The target was an ankyrin repeat domain-containing protein from Paenibacillus.

Target sequence: MCWGWTALHQAVDLSIDGTLQTGGSPGEEPVDILEYLLDRGADVHITDSKGSSPIDVAMSYKSEKIVQFLQEYRPVQPD

Starting antibody Fv, numbered sequentially along each chain: VH: QVQLQQSGPDVVRPGVSVKISCKGSGYNFTDFYMHWVKQSHAKSLEWIGVIVPKNNRKKYNQKFKGKAAITVDKSSSTAYLELARLTSEDSAIYYCASGKYGWSLEYWGQGTSVTVSS VL: DIVLTQSPATLSVTPGDSVSLSCRASQTIYDHLHWYQQKSHESPRLLIKYASTLLSGIPSRFSGSGSGTDFTLSINSVETEDFGMYFCQQDEEYPFTFGAGTKLELK

The predicted pose of the binder on its target:
């Protein structure tokens, strides 16, 4: 566990690791918690104490789905 | 293959409203955001706003608040843009455009020409 | 609002020339810059997303580079079907904005 993890870092880790631990395949990683956090203003650019962003966590797992999702997802926030 | 089919051109008088439709096919309509973009002649594109069909959340460019209203009908996989109290400045081509998670606008309708003439 | 400044406004070339089109953002948009082509009487067509990712079906003579505030679309050996307008667009913050475009035309 790295110091300075945001809720988004943790959610990315749990989504990917949870899929791996249950025998899931690439592309089965759930995004619903990531959508929830991003819809409420989570910032994909915030880095941990090592300079790693939530995307970097997904890259370290080699999760193409979650990397693409974090790069492309743009929530529609309330005005 | 994804397709966005827009309603035909409108020629209208100043002061009235127009409603443009955009029917999506070839994909799960609720998985994609629907955007509307204005193109004035010979010029730049302006983002009007977005609707998330899954939860009906909307965001408008401040310049178009009070002018534009974006809605969807999920049962017909159709998005709508309504433009109110038209003036000659509203004469343009209006596009719907779609992207799954964001605003790299991968799919575009053919455009709907709106002409406001006296 | 984030302003995207495209230059040059017009680029006149002969087929076979290689060209670069510039897009500059008024503040950092990281890699959240997309490039579109629009030919006469057509809808815009997404060429490159996230500064450098070429969409499937787009010829490899197109490439994109840059991050932060300075971005470049390059066309290696322009072909006649490449003439038209090119727009950059950012999605880093609302409202999403487009550049005014660069017209690529035959010399």
């Amino acid at each position: 566990m790295c110091w300075g993890w945001t809720a988004l870092h943790q959610a990315v880790d749990l989504s990917i690791d949870g899929t791996l631990q249950t025998g899931g395949s690439p592309g089965e990683e759930p995004v619903d918690i990531l959508e929830y956090l991003l819809d409420r203003g989570a910032d994909v650019h915030i880095t941990d104490s090592k300079g790693s962003s939530p995307i970097d966590v997904a890259m370290s797992y080699k999760s193409e789905k979650i990397v693409q999702f974090l790069q492309e997802y743009r929530p529609v926030q309330p005005d | 293959q994804v397709q966005l089919q827009q309603s035909g051109p409108d020629v209208v008088r100043p002061g009235v409203s127009v409603k443009i439709s955009c029917k999506g096919s070839g994909y799960n309509f609720t998985d994609f955001y629907m955007h509307w973009v204005k193109q004035s002649h010979a010029k730049s594109l302006e983002w009007i706003g977005v609707i998330v069909p899954k939860n009906n959340r909307k965001k408008y460019n401040q310049k178009f608040k009070g002018k534009a209203a974006i809605t969807v009908d999920k049962s017909s996989s159709t998005a709508y843009l309504e433009l109110a109290r038209l003036t000659s400045e509203d004469s343009a081509i209006y596009y719907c455009a779609s992207g799954k998670y964001g605003w790299s606008l991968e799919y575009w309708g053919q455009g709907t020409s709106v002409t406001v003439s006296s | 609002d984030i302003v995207l400044t495209q230059s040059p406004a017009t680029l006149s070339v002969t087929p076979g020339d290689s060209v670069s089109l510039s897009c500059r953002a008024s503040q950092t948009i990281y890699d959240h810059l997309h490039w579109y082509q629009q030919k006469s009487h057509e809808s815009p067509r997404l060429l490159i997303k996230y500064a450098s990712t070429l969409l499937s079906g787009i010829p490899s003579r197109f490439s994109g580079s840059g991050s932060g505030t300075d971005f470049t679309l390059s066309i290696n050996s322009v072909e006649t079907e490449d003439f038209g307008m090119y727009f950059c667009q950012q999605d880093e913050e609302y409202p999403f904005t487009f550049g005014a475009g660069t017209k690529l035309e035959l010399k």

None of these designs was made or assayed, so all structures and binding effects were computed rather than measured.

## Round 1: heavy K100F

Introduced into CDR-H3, heavy K100F gave a greatly improved predicted affinity. The starting design could not be placed reliably on the target, whereas the variant settled with Phe100 against the target's helical Lys65, Gln68 and Phe69. An aromatic ring probably suited this patch because it could cover Phe69 and the aliphatic parts of its neighbours without bringing a positive charge near Lys65. The variant became the reference.

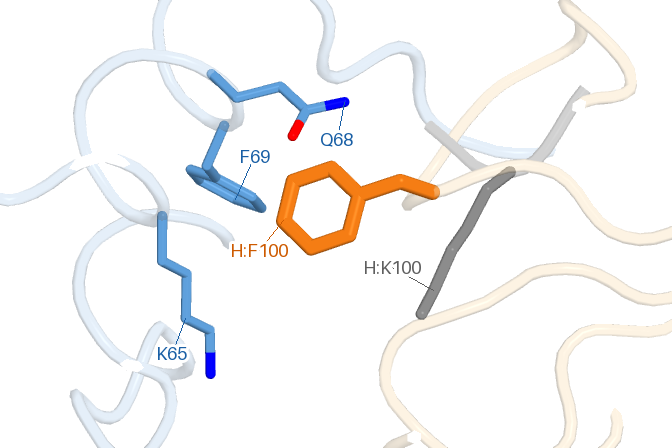
Heavy K100F beside target Lys65, Gln68 and Phe69, with the old side chain in gray, the new one in orange and target residues in blue. The close-ups each come from a single predicted structure, whose polar contacts are dashed; the description keeps to bonds found in a majority of the models.

## Round 2: heavy F100V/light Y50E

In this binder, heavy F100V/light Y50E sharply reduced predicted binding and left no dependable binding mode. Valine may have been too short to span the patch covered by Phe100. In CDR-L2, light Tyr50 had rested against target Glu72, where another glutamate would risk repulsion. Either swap could have been responsible, and neither was kept.

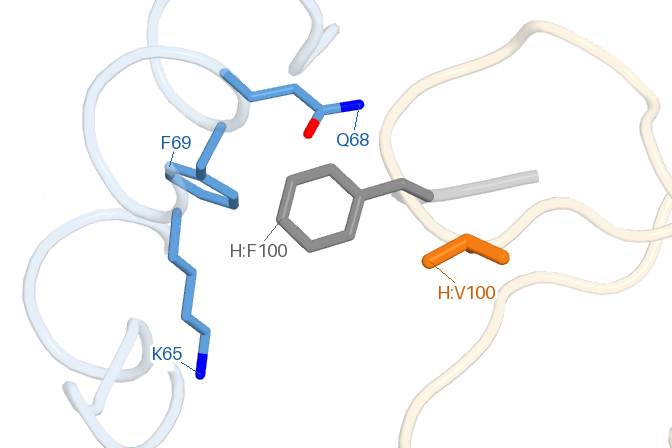
Heavy F100V with target Lys65, Gln68 and Phe69.

## Round 3: light K49R/Y94F

For light K49R/Y94F, the computed verdict was strongly destabilizing for binding, and the placement became uncertain. Framework Lys49 had formed a salt bridge with target Glu72, while Tyr94 in CDR-L3 had only grazed target Pro75, Val76 and Gln77. Both swaps were conservative, and these contacts did not readily explain so large a loss. The reference stood.

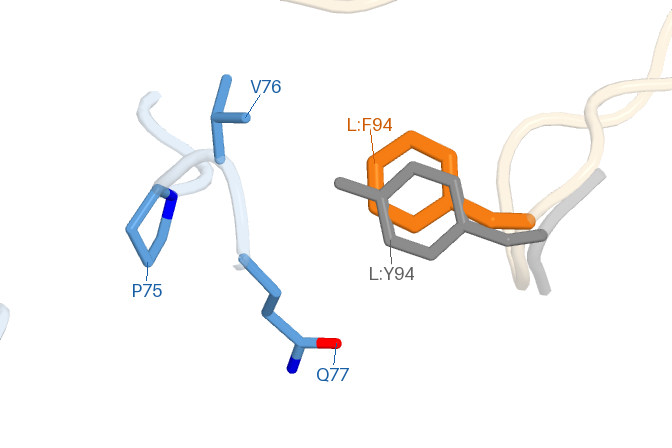
Light Y94F, overlaid on the earlier design's pose, with target Pro75, Val76 and Gln77.

## Round 4: heavy G102N/light E92K

With heavy G102N/light E92K, predicted binding came out stronger than for the reference. Gly102 in CDR-H3 had made no lasting contact, but the asparagine hydrogen-bonded to target Glu72, a natural partner for its amide. In CDR-L3, Glu92 had brushed target Arg74, and the lysine had no stable partner.

Elsewhere, heavy Arg57 gained contact with target Val76 and Pro78, including a hydrogen bond to the Val76 backbone, while light His32 ceased to lie against Arg74. The bond to Glu72 plausibly helped, although the swaps were not separated. Both entered the reference.

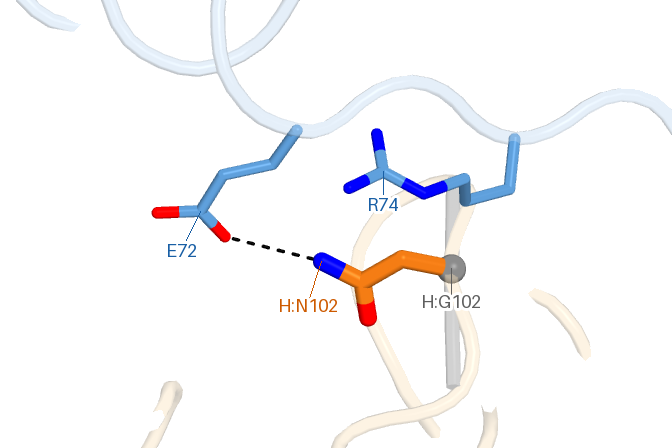
Heavy G102N with target Glu72 and Arg74.

## Round 5: heavy Y33Q/K58I

The heavy Y33Q/K58I variant was expected to bind far less tightly than the reference, and its position was unresolved. Tyr33 in CDR-H1 had lain against target Arg74 and Val76 and hydrogen-bonded to the Arg74 backbone. Glutamine probably could not reproduce that combination of a flat ring and a well-placed donor. Lys58 in CDR-H2 had only skimmed the target from Val76 to Asp79, making it the less obvious cause. Both swaps were dropped.

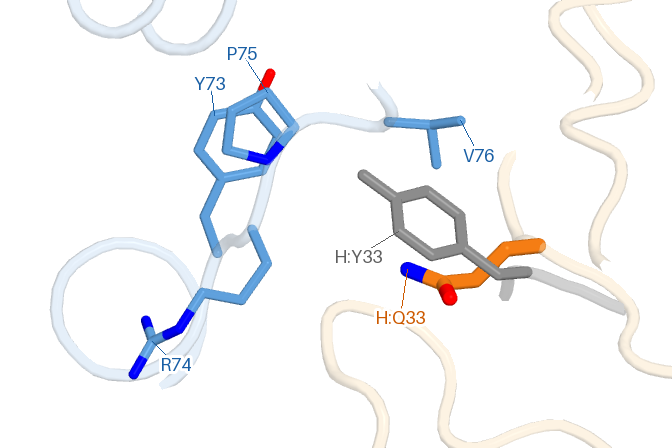
Heavy Y33Q, overlaid on the earlier design's pose, with target Tyr73, Arg74, Pro75 and Val76.

## Round 6: heavy Y101G/W103H

Introducing heavy Y101G/W103H into CDR-H3 severely compromised the modelled affinity, and no credible complex emerged. Tyr101 had nestled among target Val31, Phe69 and Tyr73, with a backbone-to-backbone hydrogen bond to Arg74. Glycine removed the ring and may have loosened that backbone. Histidine also offered less surface than Trp103, which had covered target Arg74, Pro75 and Val76. The reference was retained.

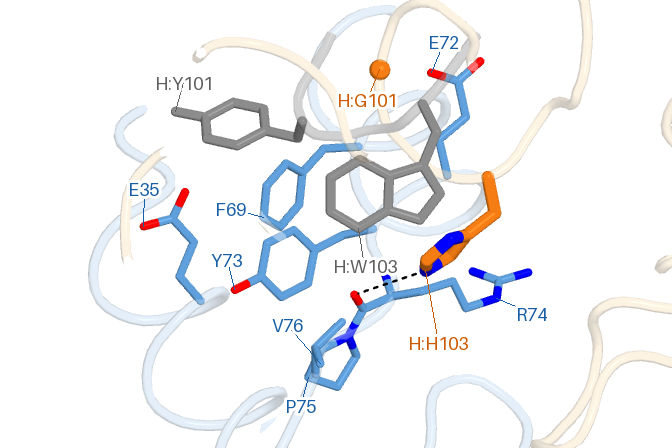
Heavy Y101G/W103H with target residues including Phe69, Tyr73, Arg74 and Val76.

## Round 7: heavy R57G/light K49V

Heavy R57G/light K49V greatly reduced the binding predicted for this Fv, leaving its orientation in doubt. In CDR-H2, glycine could supply neither the side-chain contact of Arg57 with target Val76 and Pro78 nor an equivalent of its hydrogen bond. Valine could not continue the salt bridge from light Lys49 to target Glu72. Weakening two separate sites at once may have been too much, and the pair was discarded.

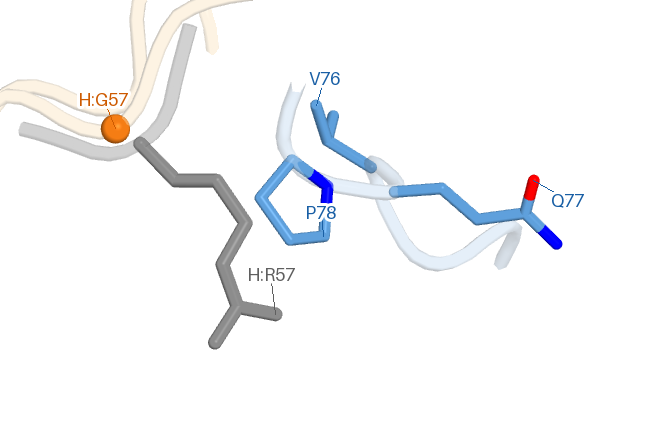
Heavy R57G, overlaid on the earlier design's pose, with target Val76, Gln77 and Pro78.

## Round 8: heavy Y33F

Heavy Y33F was computed to be highly destabilizing for binding, with no trustworthy arrangement on the target. This single swap preserved the ring that had lain against target Arg74 and Val76 and removed only the hydroxyl. The result suggested that the hydrogen bond to the Arg74 backbone was central, perhaps because it held the target's loop in register. Tyr33 stayed.

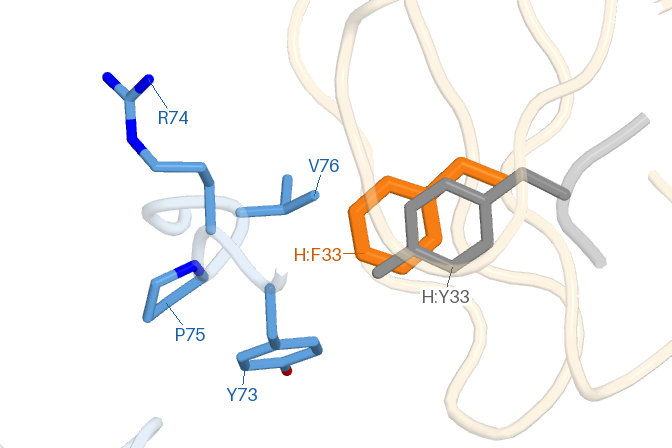
Heavy Y33F with target Tyr73, Arg74, Pro75 and Val76.

## Round 9: heavy R57K/Y101K

With heavy R57K/Y101K, modelled binding came out much weaker than for the reference, and the complex was poorly defined. Lysine conserved the charge of Arg57, though not necessarily its fit against target Val76 and Pro78. At position 101 it put a flexible, charged side chain among target Val31, Phe69 and Tyr73. That mismatch seemed the likelier cause, but neither swap was retained.

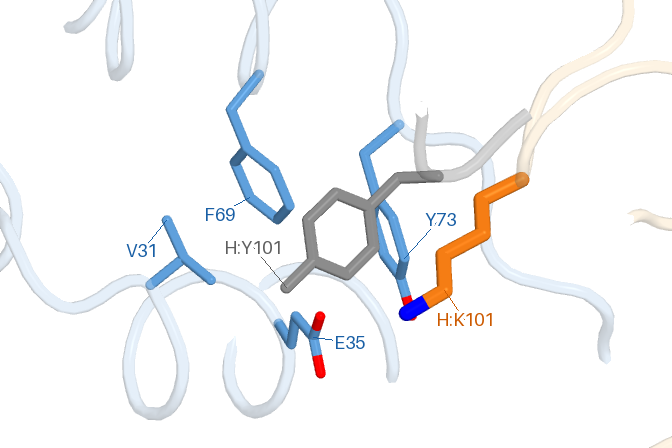
Heavy Y101K with target Val31, Glu35, Phe69 and Tyr73.

## Round 10: heavy Y101W/light K49R

The heavy Y101W/light K49R variant was predicted to hold the target far less tightly than the reference and lacked a reliable placement. Tryptophan may have been too bulky for the space Tyr101 occupied beside target Val31, Phe69 and Tyr73. However, K49R had also featured in the loss in round 3, so arginine may instead have fitted poorly against target Glu72. The reference was unchanged.

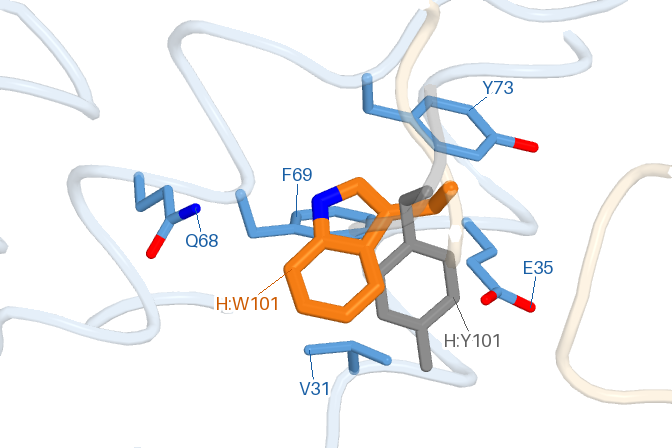
Heavy Y101W with target Val31, Glu35, Gln68, Phe69 and Tyr73.

## Round 11: heavy F100L/light Y94H

Once heavy F100L/light Y94H was introduced, the expected affinity was badly compromised and the binding mode became unclear. Leucine remained hydrophobic but lacked the flat face that Phe100 had presented to target Lys65, Gln68 and Phe69. Light Tyr94 had made only glancing contact with target Pro75 to Gln77, yet its replacement could not be cleared of blame. Both swaps were set aside.

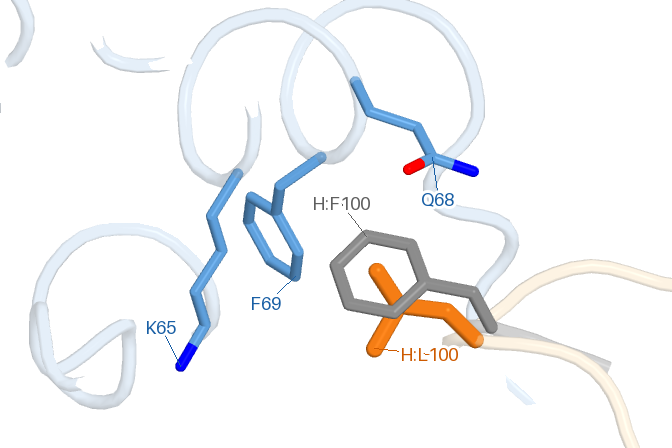
Heavy F100L, overlaid on the earlier design's pose, with target Lys65, Gln68 and Phe69.

## Round 12: heavy F100E/N102G

In this background, heavy F100E/N102G cut predicted binding steeply, and the Fv found no convincing position. Glutamate replaced the ring beside target Phe69 with a charge, and glycine gave up the hydrogen bond to target Glu72. Because Gly102 had supported a defined complex in round 1, the loss of Phe100 probably mattered more. Neither swap was carried forward.

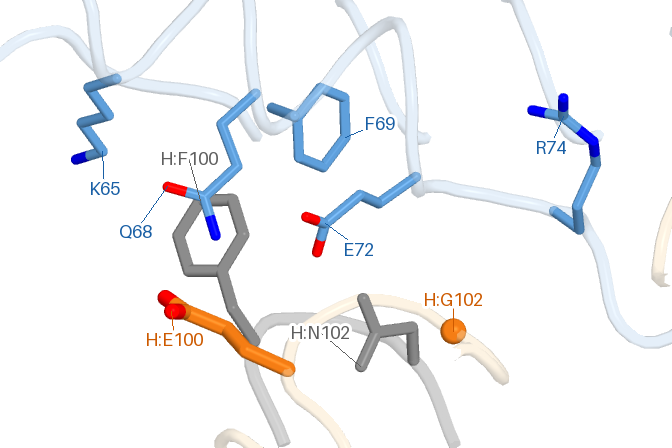
Heavy F100E/N102G with target Lys65, Gln68, Phe69, Glu72 and Arg74.

## Round 13: heavy Y33E/F100L

The prediction for heavy Y33E/F100L was a major destabilization of binding, without a well-defined complex. Glutamate might have attracted target Arg74, but it could not ordinarily donate a hydrogen bond to that residue's backbone as Tyr33 had. Leucine again removed the ring beside target Phe69. Either change could have sufficed, and the reference remained.

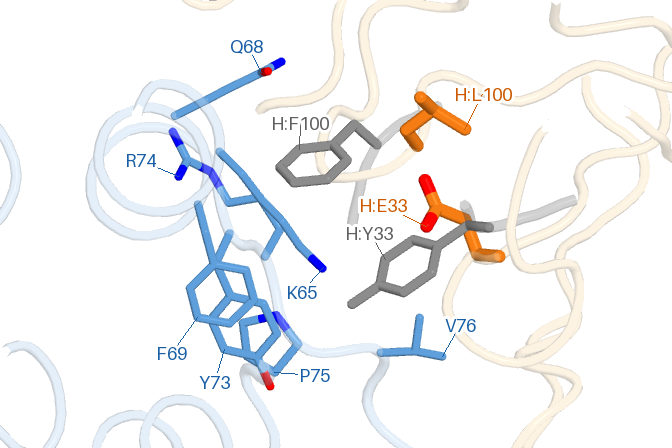
Heavy Y33E/F100L, overlaid on the earlier design's pose, with target residues including Lys65, Phe69, Arg74 and Val76.

## Round 14: heavy K59L/F100R

With heavy K59L/F100R, computed binding fell far below that of the reference, and no placement was dependable. Leucine could not maintain the salt bridge between Lys59 in CDR-H2 and target Asp79. Arginine at position 100 restored a positive charge near target Lys65, as in the starting design, which may have compounded the loss. The pair was not adopted.

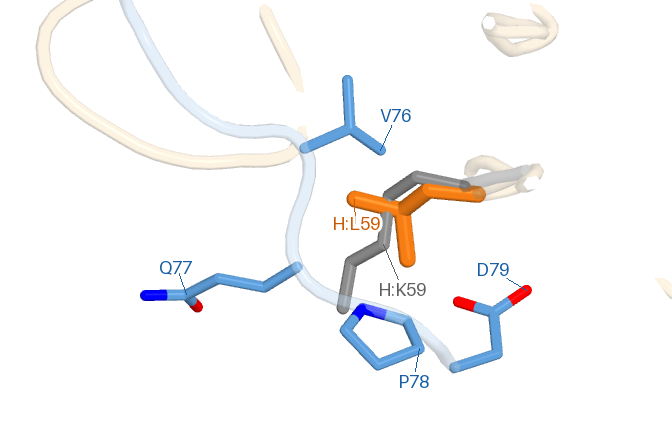
Heavy K59L, overlaid on the earlier design's pose, with target Val76, Gln77, Pro78 and Asp79.

## Round 15: heavy R57I/W103N

The heavy R57I/W103N variant was predicted to bind more tightly than the reference. Ile57 gave up the arginine's hydrogen bond to the target Val76 backbone but stayed against Val76 and Pro78, nonpolar partners suited to its branched side chain. Asn103 only grazed target Arg74, relinquishing the tryptophan's broader contact with Arg74, Pro75 and Val76. Meanwhile, heavy Lys58 gained a backbone-to-backbone hydrogen bond with target Asp79.

The target's tail may thus have settled better along CDR-H2, although neither swap could be credited individually. Both were kept, and the result showed that Trp103 was dispensable in this combination.

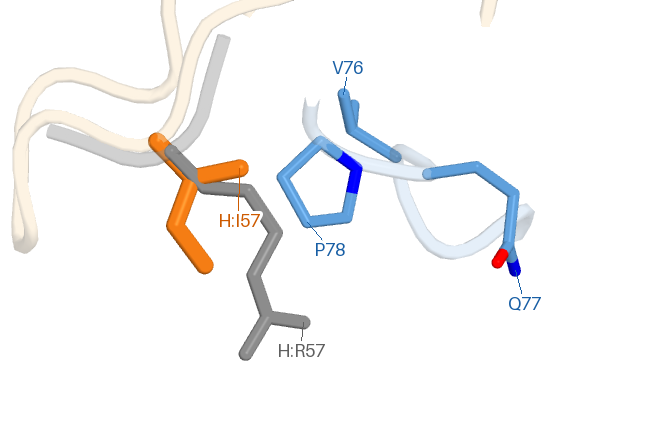
Heavy R57I with target Val76, Gln77 and Pro78.

## What the predictions favored

The best design was that of round 15, carrying heavy R57I/K100F/G102N/W103N and light E92K. It had a confidently modelled interface and far better predicted binding than the start.

Final sequences: VH: QVQLQQSGPDVVRPGVSVKISCKGSGYNFTDFYMHWVKQSHAKSLEWIGVIVPKNNIKKYNQKFKGKAAITVDKSSSTAYLELARLTSEDSAIYYCASGFYNNSLEYWGQGTSVTVSS VL: DIVLTQSPATLSVTPGDSVSLSCRASQTIYDHLHWYQQKSHESPRLLIKYASTLLSGIPSRFSGSGSGTDFTLSINSVETEDFGMYFCQQDKEYPFTFGAGTKLELK

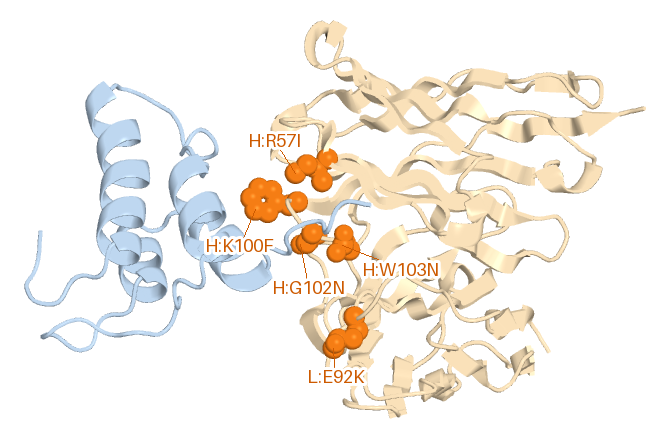
The final complex, with the target in pale blue, the binder in pale orange and side chains that differ from the start as orange spheres.

The predictions favored three aromatic residues in the heavy chain: Phe100 against target Lys65, Gln68 and Phe69; Tyr101 among target Val31, Phe69 and Tyr73; and Tyr33, whose hydroxyl reached the target Arg74 backbone. Single swaps supported Phe100 and Tyr33, whereas the case for Tyr101 rested on paired changes. Target Val76 and Pro78 suited nonpolar partners, with heavy Ile57 meeting both and heavy Val50 and Val52 adjoining Val76.

Around this core, the models favored complementary polar groups, though their separate contributions were not established. Target Glu72 was met by heavy Asn102 and light Lys49 and Tyr50, and target Asp79 by heavy Lys59, heavy Lys65 and the backbone of heavy Lys58 and Tyr60. Light Asp91 and His32 engaged target Arg74, and light Tyr94 bonded to the backbone of target Gln77. Heavy Asp31 paired with target Lys65, and heavy Lys54 with target Asp32 and Glu35.

Above all, the predictions argued against removing the hydroxyl of heavy Tyr33 or placing aliphatic or charged residues at heavy position 100. Less directly, they discouraged replacing heavy Tyr101 or disturbing the lysines paired with target Glu72 and Asp79.